Binder substitutions against a MarR family regulator

The target is a DNA-binding MarR family transcriptional regulator from Microbacteriaceae.

Target sequence: MFKHVLEPSAPVRLASAATALARYAGRSSGATGLGAQSGAVWSTLAELRTASPIRLGELAERVRVTQPTMTGIIARLDEAGWIRRVHDESDGRAWLIEGTEAGAAALAEHRLRLDAALAPLFDDLDDDDRRALERAASLVEERVLRVAGGPAS

Starting binder sequence: SPIPEYLAIMGLLDALREAIGLRLSPQGLLSNPELFREAYERAGVSDEEARAYLRRLIRAAERLAEREPEYRFYARSMASAARRTLRRLFGE

Predicted starting complex, target first:
Amino acid sequence: MFKHVLEPSAPVRLASAATALARYAGRSSGATGLGAQSGAVWSTLAELRTASPIRLGELAERVRVTQPTMTGIIARLDEAGWIRRVHDESDGRAWLIEGTEAGAAALAEHRLRLDAALAPLFDDLDDDDRRALERAASLVEERVLRVAGGPAS
Amino acid sequence: SPIPEYLAIMGLLDALREAIGLRLSPQGLLSNPELFREAYERAGVSDEEARAYLRRLIRAAERLAEREPEYRFYARSMASAARRTLRRLFGE
């Protein structure tokens, strides 16, 4: 006898839908410009908005990539002018990574491209559904940040 | 390209969002007239300045939609939200 498959809970359904949404956004945006840039590149620029200046090893940990991978990312971002290396004042031989205004602009344009790619899916929502979407996004973000431990040194 | 000017205008909206301390998108703030008014009042922005900002955003979003087809749906949605808020708050 074949048994029924249980319907997933709302958090599981949201996780699956978010994955599908991200894939849709990536395909619809056309992966242009620095489209060869991985999600790790955009995550690196996002981390630098809040954690700059920071050592490469710590940045690699935050982005969840290996140090060799982060070294390659940083080299490309440095060449593009999206980051710069600065001296650690407490250790003159150490280098810290800092995001530039050009890098912040590149991230902002990337996010605008995602908004453009996703807009057709939500173009016809009424105000109630739009508010529900905003509330769901805020709730998920709030809960994920709490589990991640928040801003602890 | 209309993108840099549009992003500069959106940066002002994001600063207003931060001022009220809410985790809303800029579009979410723009689409809620009461919250938008609360945000700009807390930021010390006058009614006249807020009205001018909404008009400026509408024009920039329309230029973005006209010049960049891939942004058209997004840009029209932003212009529409700004028009509704402009109308609700200032009678336009």

All structures and outcomes here are model predictions, and none has been tested by experiment.

1. Binder Gly28 grazes target Glu134, binder Arg55 has no lasting contact, and binder Tyr74 rests on target Leu112 and Asp115. Do G28E, R55E and Y74F together make the modelled association less stable? Yes, much less stable. No reliable pose emerges, so contacts cannot show which substitution is responsible.

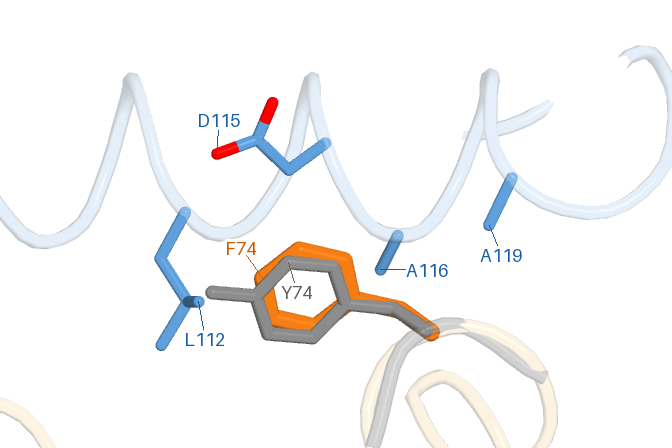
Y74F overlaid on the earlier pose by target Leu112 and Asp115, with the old side chain gray, the new orange and target residues blue. The close-ups each come from a single predicted structure, whose polar contacts are dashed; some don't hold up in repeat predictions, and the text doesn't count them.

2. Binder Phe73 lies against target Ala119 and Pro120. What happens to binding when the binder carries F73E? Predicted binding stays about level, and the starting design is retained. Binder Glu73 sits near the like charge of target Asp123, a cost perhaps offset by a new hydrogen bond from binder Gln27 to target Asp115.

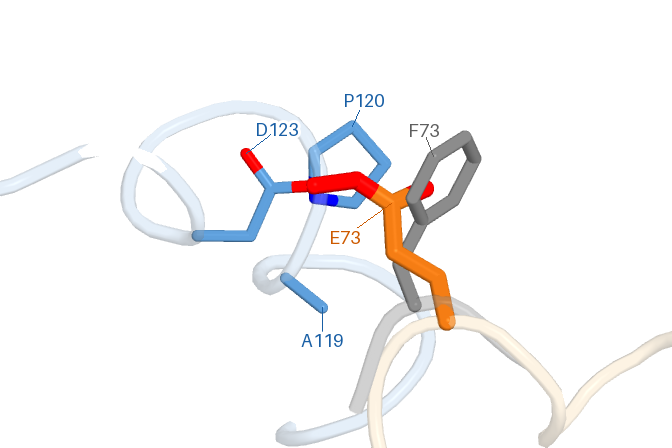
F73E beside target Ala119, Pro120 and Asp123.

3. Binder Ser77 only brushes target Arg130. Does S77Q impair predicted binding? No, it improves it, and S77Q is carried forward. The longer glutamine hydrogen-bonds to target Asp123 and the backbone of target Ala119, partners that serine is probably too short to reach.

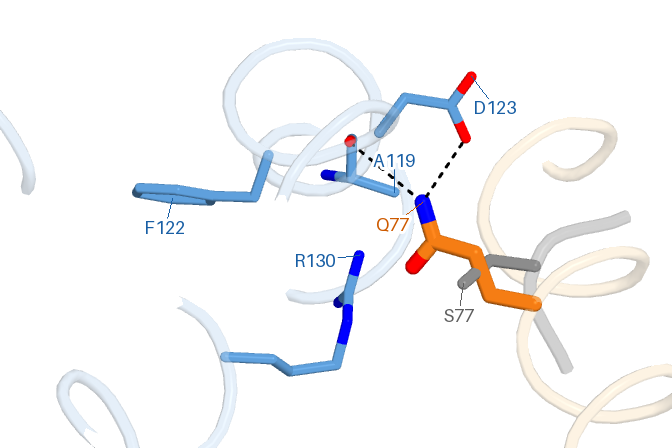
S77Q with target Ala119, Asp123 and Arg130.

4. Binder Arg23 has a backbone hydrogen bond to target Ser138, a salt bridge to Glu141 and contact with Leu145. Binder Phe73 covers target Ala119, Pro120 and Asp123. Would one anticipate weaker binding with R23P and F73G than in the best design so far? Yes, weaker binding is predicted. Proline keeps the backbone bond but loses the salt bridge, glycine makes no lasting contact, and binder Gln77 loses its bond to target Asp123. Either substitution could be responsible.

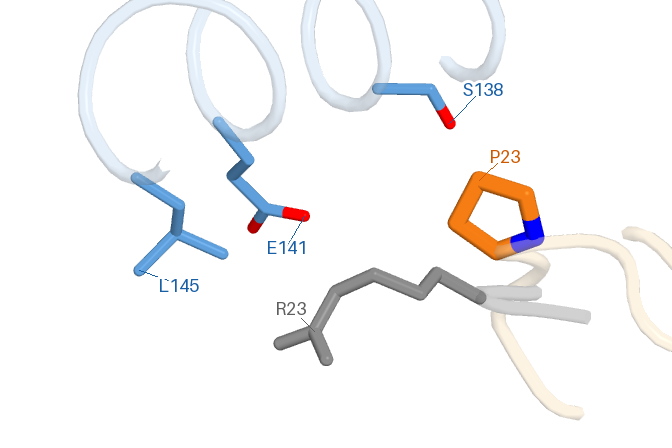
R23P with target Ser138, Glu141 and Leu145.

5. Binder Ser31 has no regular partner, while binder Phe73 covers target Ala119, Pro120 and Asp123. How is predicted binding affected by S31M and F73S? Positively, and both are kept. Methionine lies against target Arg130, which also gains a hydrogen bond from binder Gln77. Serine retains contact with target Ala119 and Pro120 and hydrogen-bonds to Asp123. Together these gains seem to outweigh the loss of binder Arg23's links to target Ser138 and Glu141.

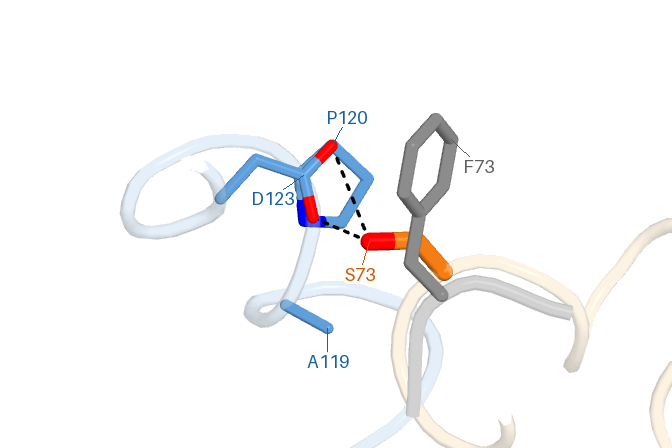
F73S beside target Ala119, Pro120 and Asp123.

6. Binder Met31 contacts target Arg130, binder Ser73 bonds to target Asp123, and binder Gln77 bonds to both and to target Ala119. Would skipping a variant with M31S, S73E and Q77A mean missing a better binder? No, predicted binding declines sharply. Serine and alanine scarcely reach the target, and glutamate faces the negative charge of target Asp123. Glutamate there was tolerated in round 2, so the lost packing and hydrogen bonds may matter more.

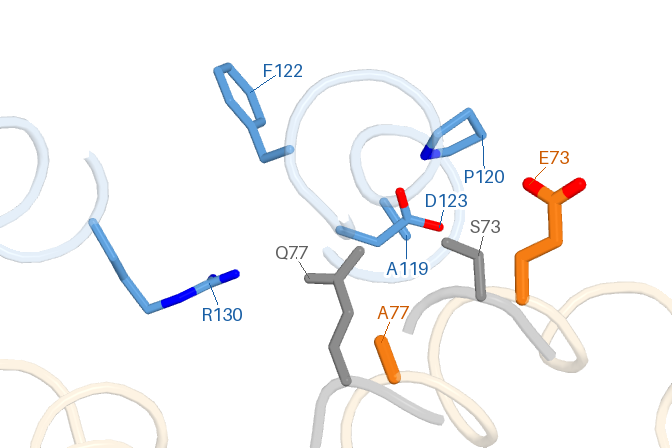
S73E and Q77A with target Ala119, Asp123 and Arg130.

7. Binder Asn32 grazes target Arg131. Does N32D make the modelled association less stable? No, stability is about the same, and the best design so far stands. Aspartate also only grazes the arginine, so its charge apparently adds little here.

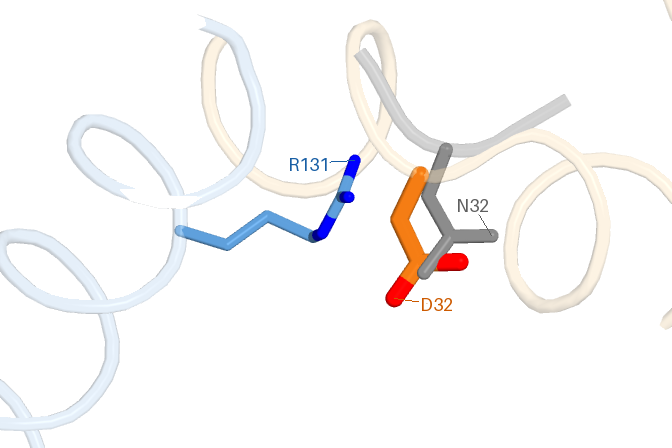
N32D beside target Arg131.

8. Binder Gln77 hydrogen-bonds to target Asp123, Arg130 and the Ala119 backbone. What happens to binding with Q77D? It is predicted to deteriorate. Aspartate forms a salt bridge with target Arg130, and binder Arg23 regains its links to target Ser138 and Glu141. However, a carboxylate cannot donate hydrogen bonds as glutamine's amide does, and losing the bonds to target Ala119 and Asp123 probably costs more.

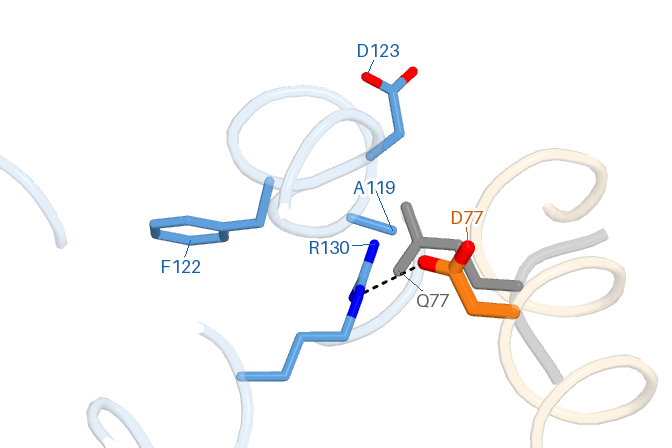
Q77D with target Ala119, Asp123 and Arg130.

9. Binder Ile3 skims target Leu112, and binder Gln77 links target Ala119, Asp123 and Arg130. Do I3V and Q77S impair binding? Yes, predicted binding is impaired. Valine settles against target Leu112, but serine hardly reaches target Arg130, and binder Ser73 leaves target Pro120. Given round 3, losing glutamine is the likelier cause.

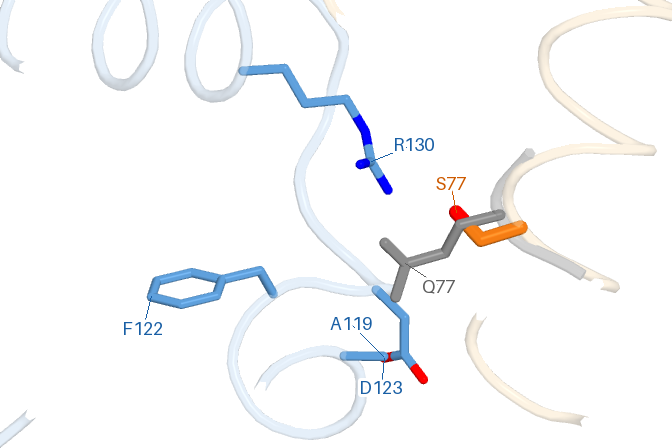
Q77S with target Ala119, Asp123 and Arg130.

10. Binder Met31 rests against target Arg130. Would one expect M31E to bind less well than the best design so far? Yes, far weaker binding is expected. Although glutamate could in principle pair with arginine, it finds no lasting partner, and the binder adopts another pose. Serine was tolerated here earlier, so the added charge may hurt beyond the lost packing.

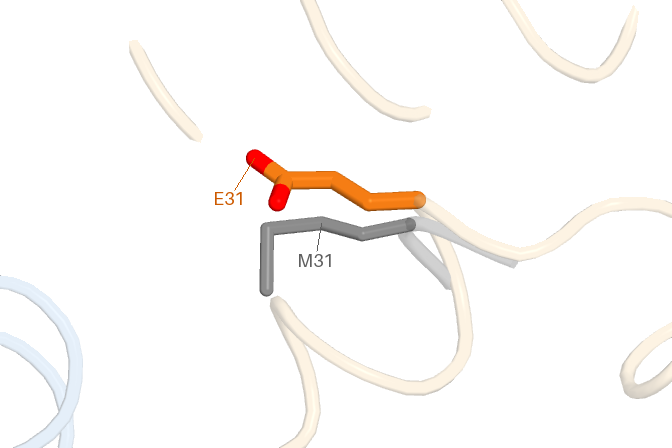
M31E, with the earlier binder overlaid on the variant's pose.

11. Binder Ile3 skims target Leu112, while binder Tyr6 and Leu7 press against it, the latter also meeting target Ala108 and Glu109. How is predicted binding affected by I3V, Y6R and L7P? Very negatively, and no dependable pose is found. Proline may disrupt the binder's first helix, and arginine brings charge to a nonpolar contact, but their effects cannot be separated.

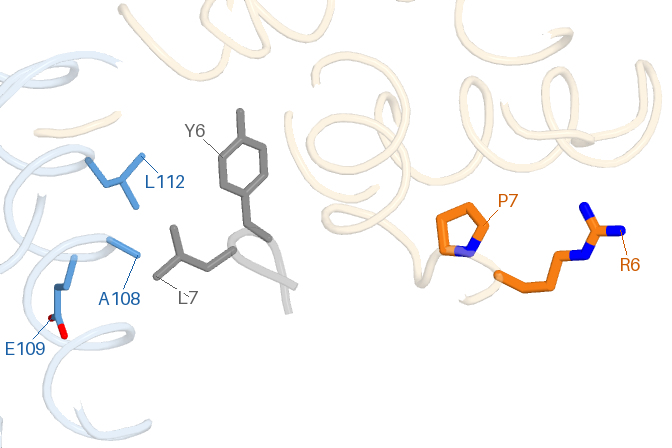
L7P and Y6R overlaid on the earlier pose by target Ala108, Glu109 and Leu112.

12. Binder Leu24 contacts target Glu134, and binder Asn32 grazes target Arg131. Binder Ser73 meets target Ala119 and Pro120 and bonds to Asp123. Would skipping a variant with L24F, N32D and S73F mean missing a better binder? Yes, it is predicted to bind better, and all three are kept. Binder Phe24 spreads across target Arg131, Glu134 and Arg135, aspartate forms a salt bridge with target Arg131, and binder Phe73 covers its former patch. Binder Gln77 keeps only its bond to target Asp123. N32D alone changed little, so the broader packing may help, though neither phenylalanine is tested separately here.

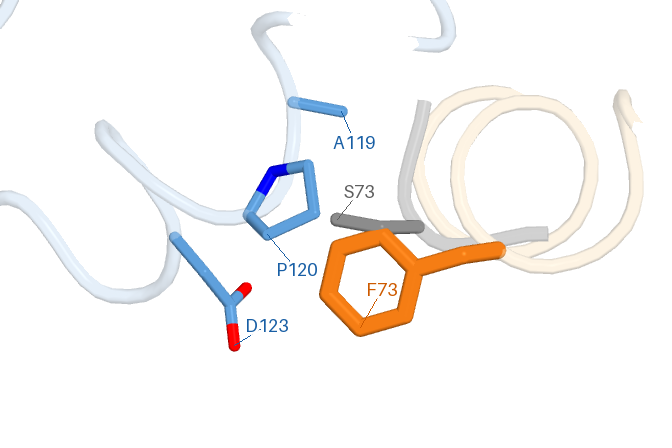
S73F beside target Ala119, Pro120 and Asp123.

13. Binder Gly28 grazes target Glu134, and binder Tyr74 sits on target Leu112, Asp115, Ala116 and Ala119. Binder Arg84 pairs with target Asp127, close to the like charge of Arg130. Do G28Y, Y74H and R84E make the modelled association less stable? Yes, it becomes less stable. The new tyrosine bonds to target Arg131, but binder Asp32 loses its salt bridge there. Histidine contacts only target Leu112 and Ala116, and glutamate has no partner. Reduced packing and the lost bridges may each contribute.

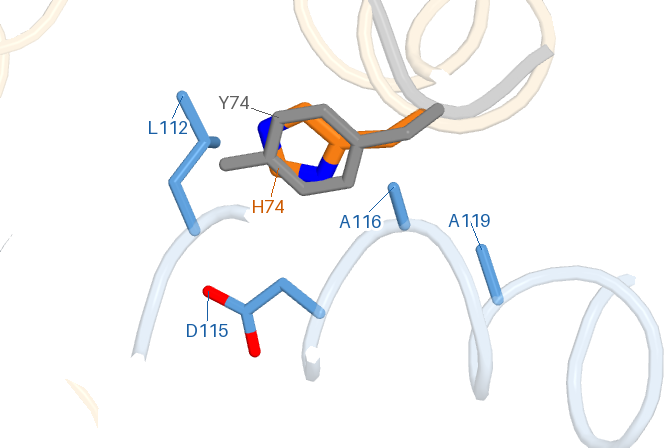
Y74H with target Leu112, Asp115, Ala116 and Ala119.

14. Binder Leu7 contacts target Ala108 and Leu112, binder Ser25 bonds to target Glu134 through backbone and side chain, and binder Phe73 covers target Ala119, Pro120 and Asp123. What happens to binding with L7Y, S25R and F73H? It is predicted to deteriorate greatly. Crowding by tyrosine or loss of serine's hydroxyl is plausible, but there is no trustworthy pose to check.

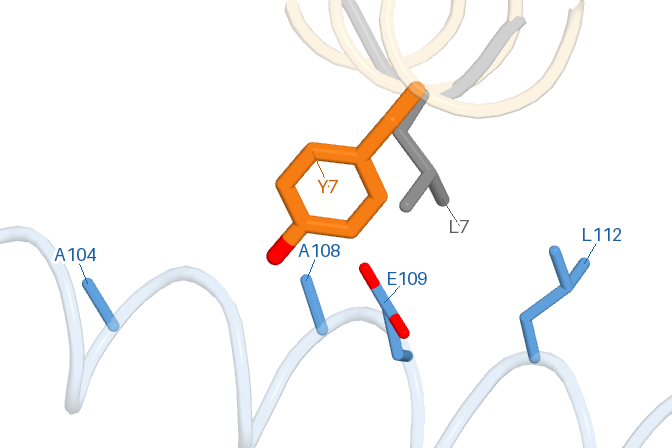
L7Y overlaid on the earlier pose by target Ala108, Glu109 and Leu112.

15. Binder Asp32 pairs with target Arg131, and binder Tyr74 spans target Leu112, Asp115, Ala116 and Ala119. Do D32A and Y74I impair predicted binding? Yes, severely. Alanine loses the salt bridge, and isoleucine reaches only target Ala116, probably because its branched chain cannot cover the same surface as a ring. A new bond from binder Tyr71 to target Glu109 apparently fails to offset the combined losses.

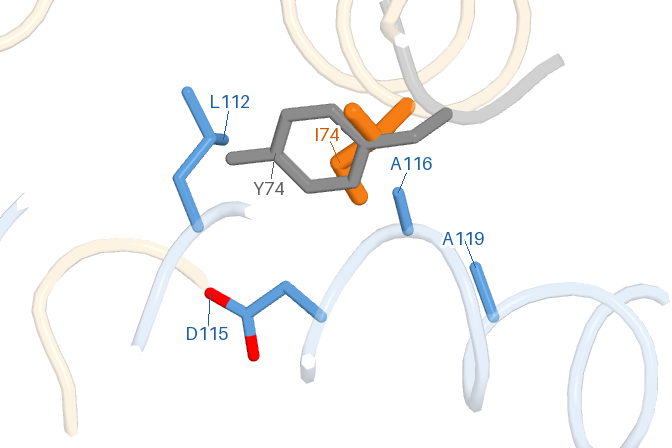
Y74I with target Leu112, Asp115, Ala116 and Ala119.

16. Binder Arg23 hydrogen-bonds with target Ser138, and its loop neighbor Phe24 lies across target Arg131, Glu134 and Arg135. Would one anticipate weaker binding with R23P and F24S? Yes, much weaker binding is predicted. The binder shifts, placing both new residues near target Glu79. Proline kept its contact with target Ser138 in round 4, so removing the large neighboring side chain may help dislodge the loop.

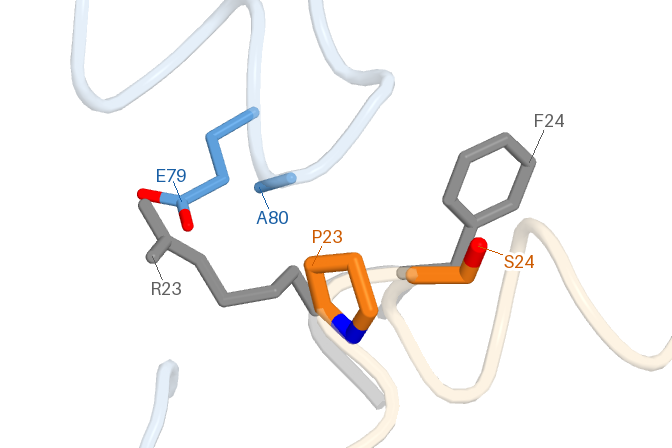
R23P and F24S near target Glu79 and Ala80, with the earlier binder overlaid.

17. Binder Phe24 covers target Arg131, Glu134 and Arg135, binder Ser25 bonds to target Glu134, and binder Asp32 pairs with target Arg131. How is predicted binding affected by F24S, S25M and D32P? Negatively. The pose changes and none of the new residues holds a contact, suggesting that the old ones jointly help position the binder.

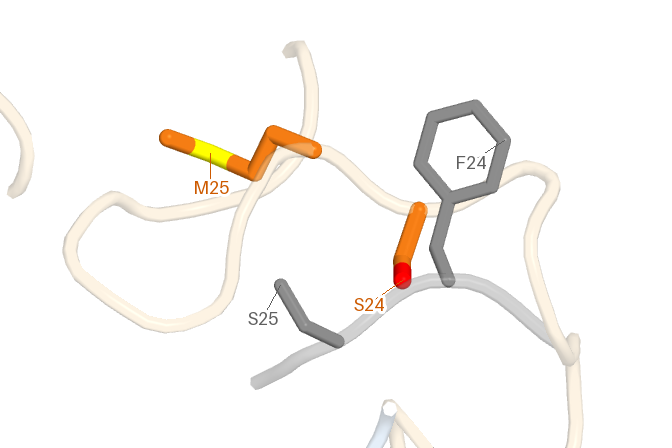
F24S and S25M, with the earlier binder overlaid on the variant's pose.

18. Binder Arg23 makes backbone-mediated hydrogen bonds with target Ser138. Would skipping R23H mean missing a better binder? No, predicted binding declines steeply. The binder takes a different pose, with histidine just brushing target Gly33. The lost bonds do not fully explain this, since the design in round 5 improved without them.

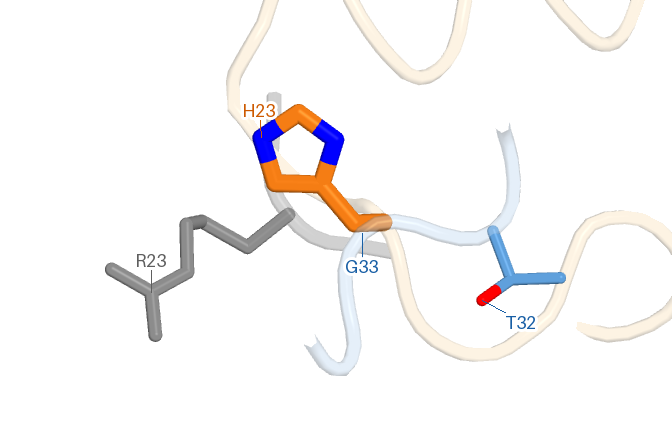
R23H near target Thr32 and Gly33, with the earlier binder overlaid.

The best design overall comes from round 12. It differs from the start by L24F, S31M, N32D and S77Q, and is predicted to bind far better.

Final sequence: SPIPEYLAIMGLLDALREAIGLRFSPQGLLMDPELFREAYERAGVSDEEARAYLRRLIRAAERLAEREPEYRFYARQMASAARRTLRRLFGE

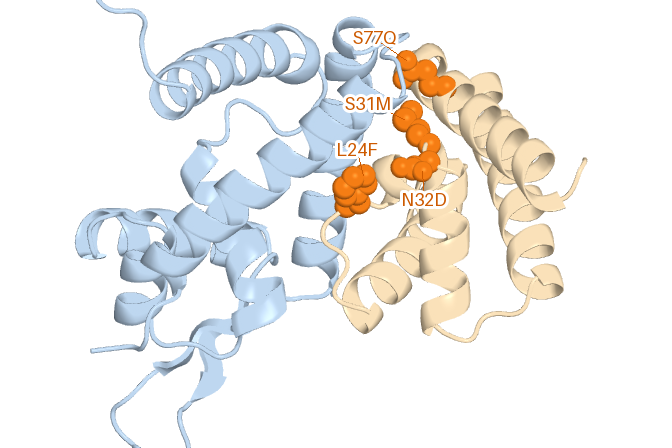
The final complex, with the target pale blue, the binder pale orange and side chains that differ from the start as orange spheres.

The predictions favor a binder that covers two neighboring target surfaces. Along target Ala108 to Asp123, they favor nonpolar and aromatic packing from binder Tyr6, Leu7, Tyr71 and Tyr74, although none of these was varied alone. Binder position 73 is more tolerant, with phenylalanine and serine both appearing in improved designs. Binder position 77 has the clearest preference: glutamine, long enough to reach target Asp123 and able to donate a hydrogen bond.

Along target Asp127 to Ser138, the predictions favor binder Arg23 and Ser25 for hydrogen bonds, and large nonpolar side chains at binder positions 24 and 31 to lie against the target's long charged residues. Binder Asp32 and Arg84 add salt bridges to target Arg131 and Asp127, respectively. In the binder, the predictions argue against shortening Gln77, or placing glutamate at 31 or histidine at 23. Less certainly, because those substitutions came in groups, they also disfavor replacing Tyr74, Ser25, Tyr6 or Leu7, or shrinking Phe24 to serine.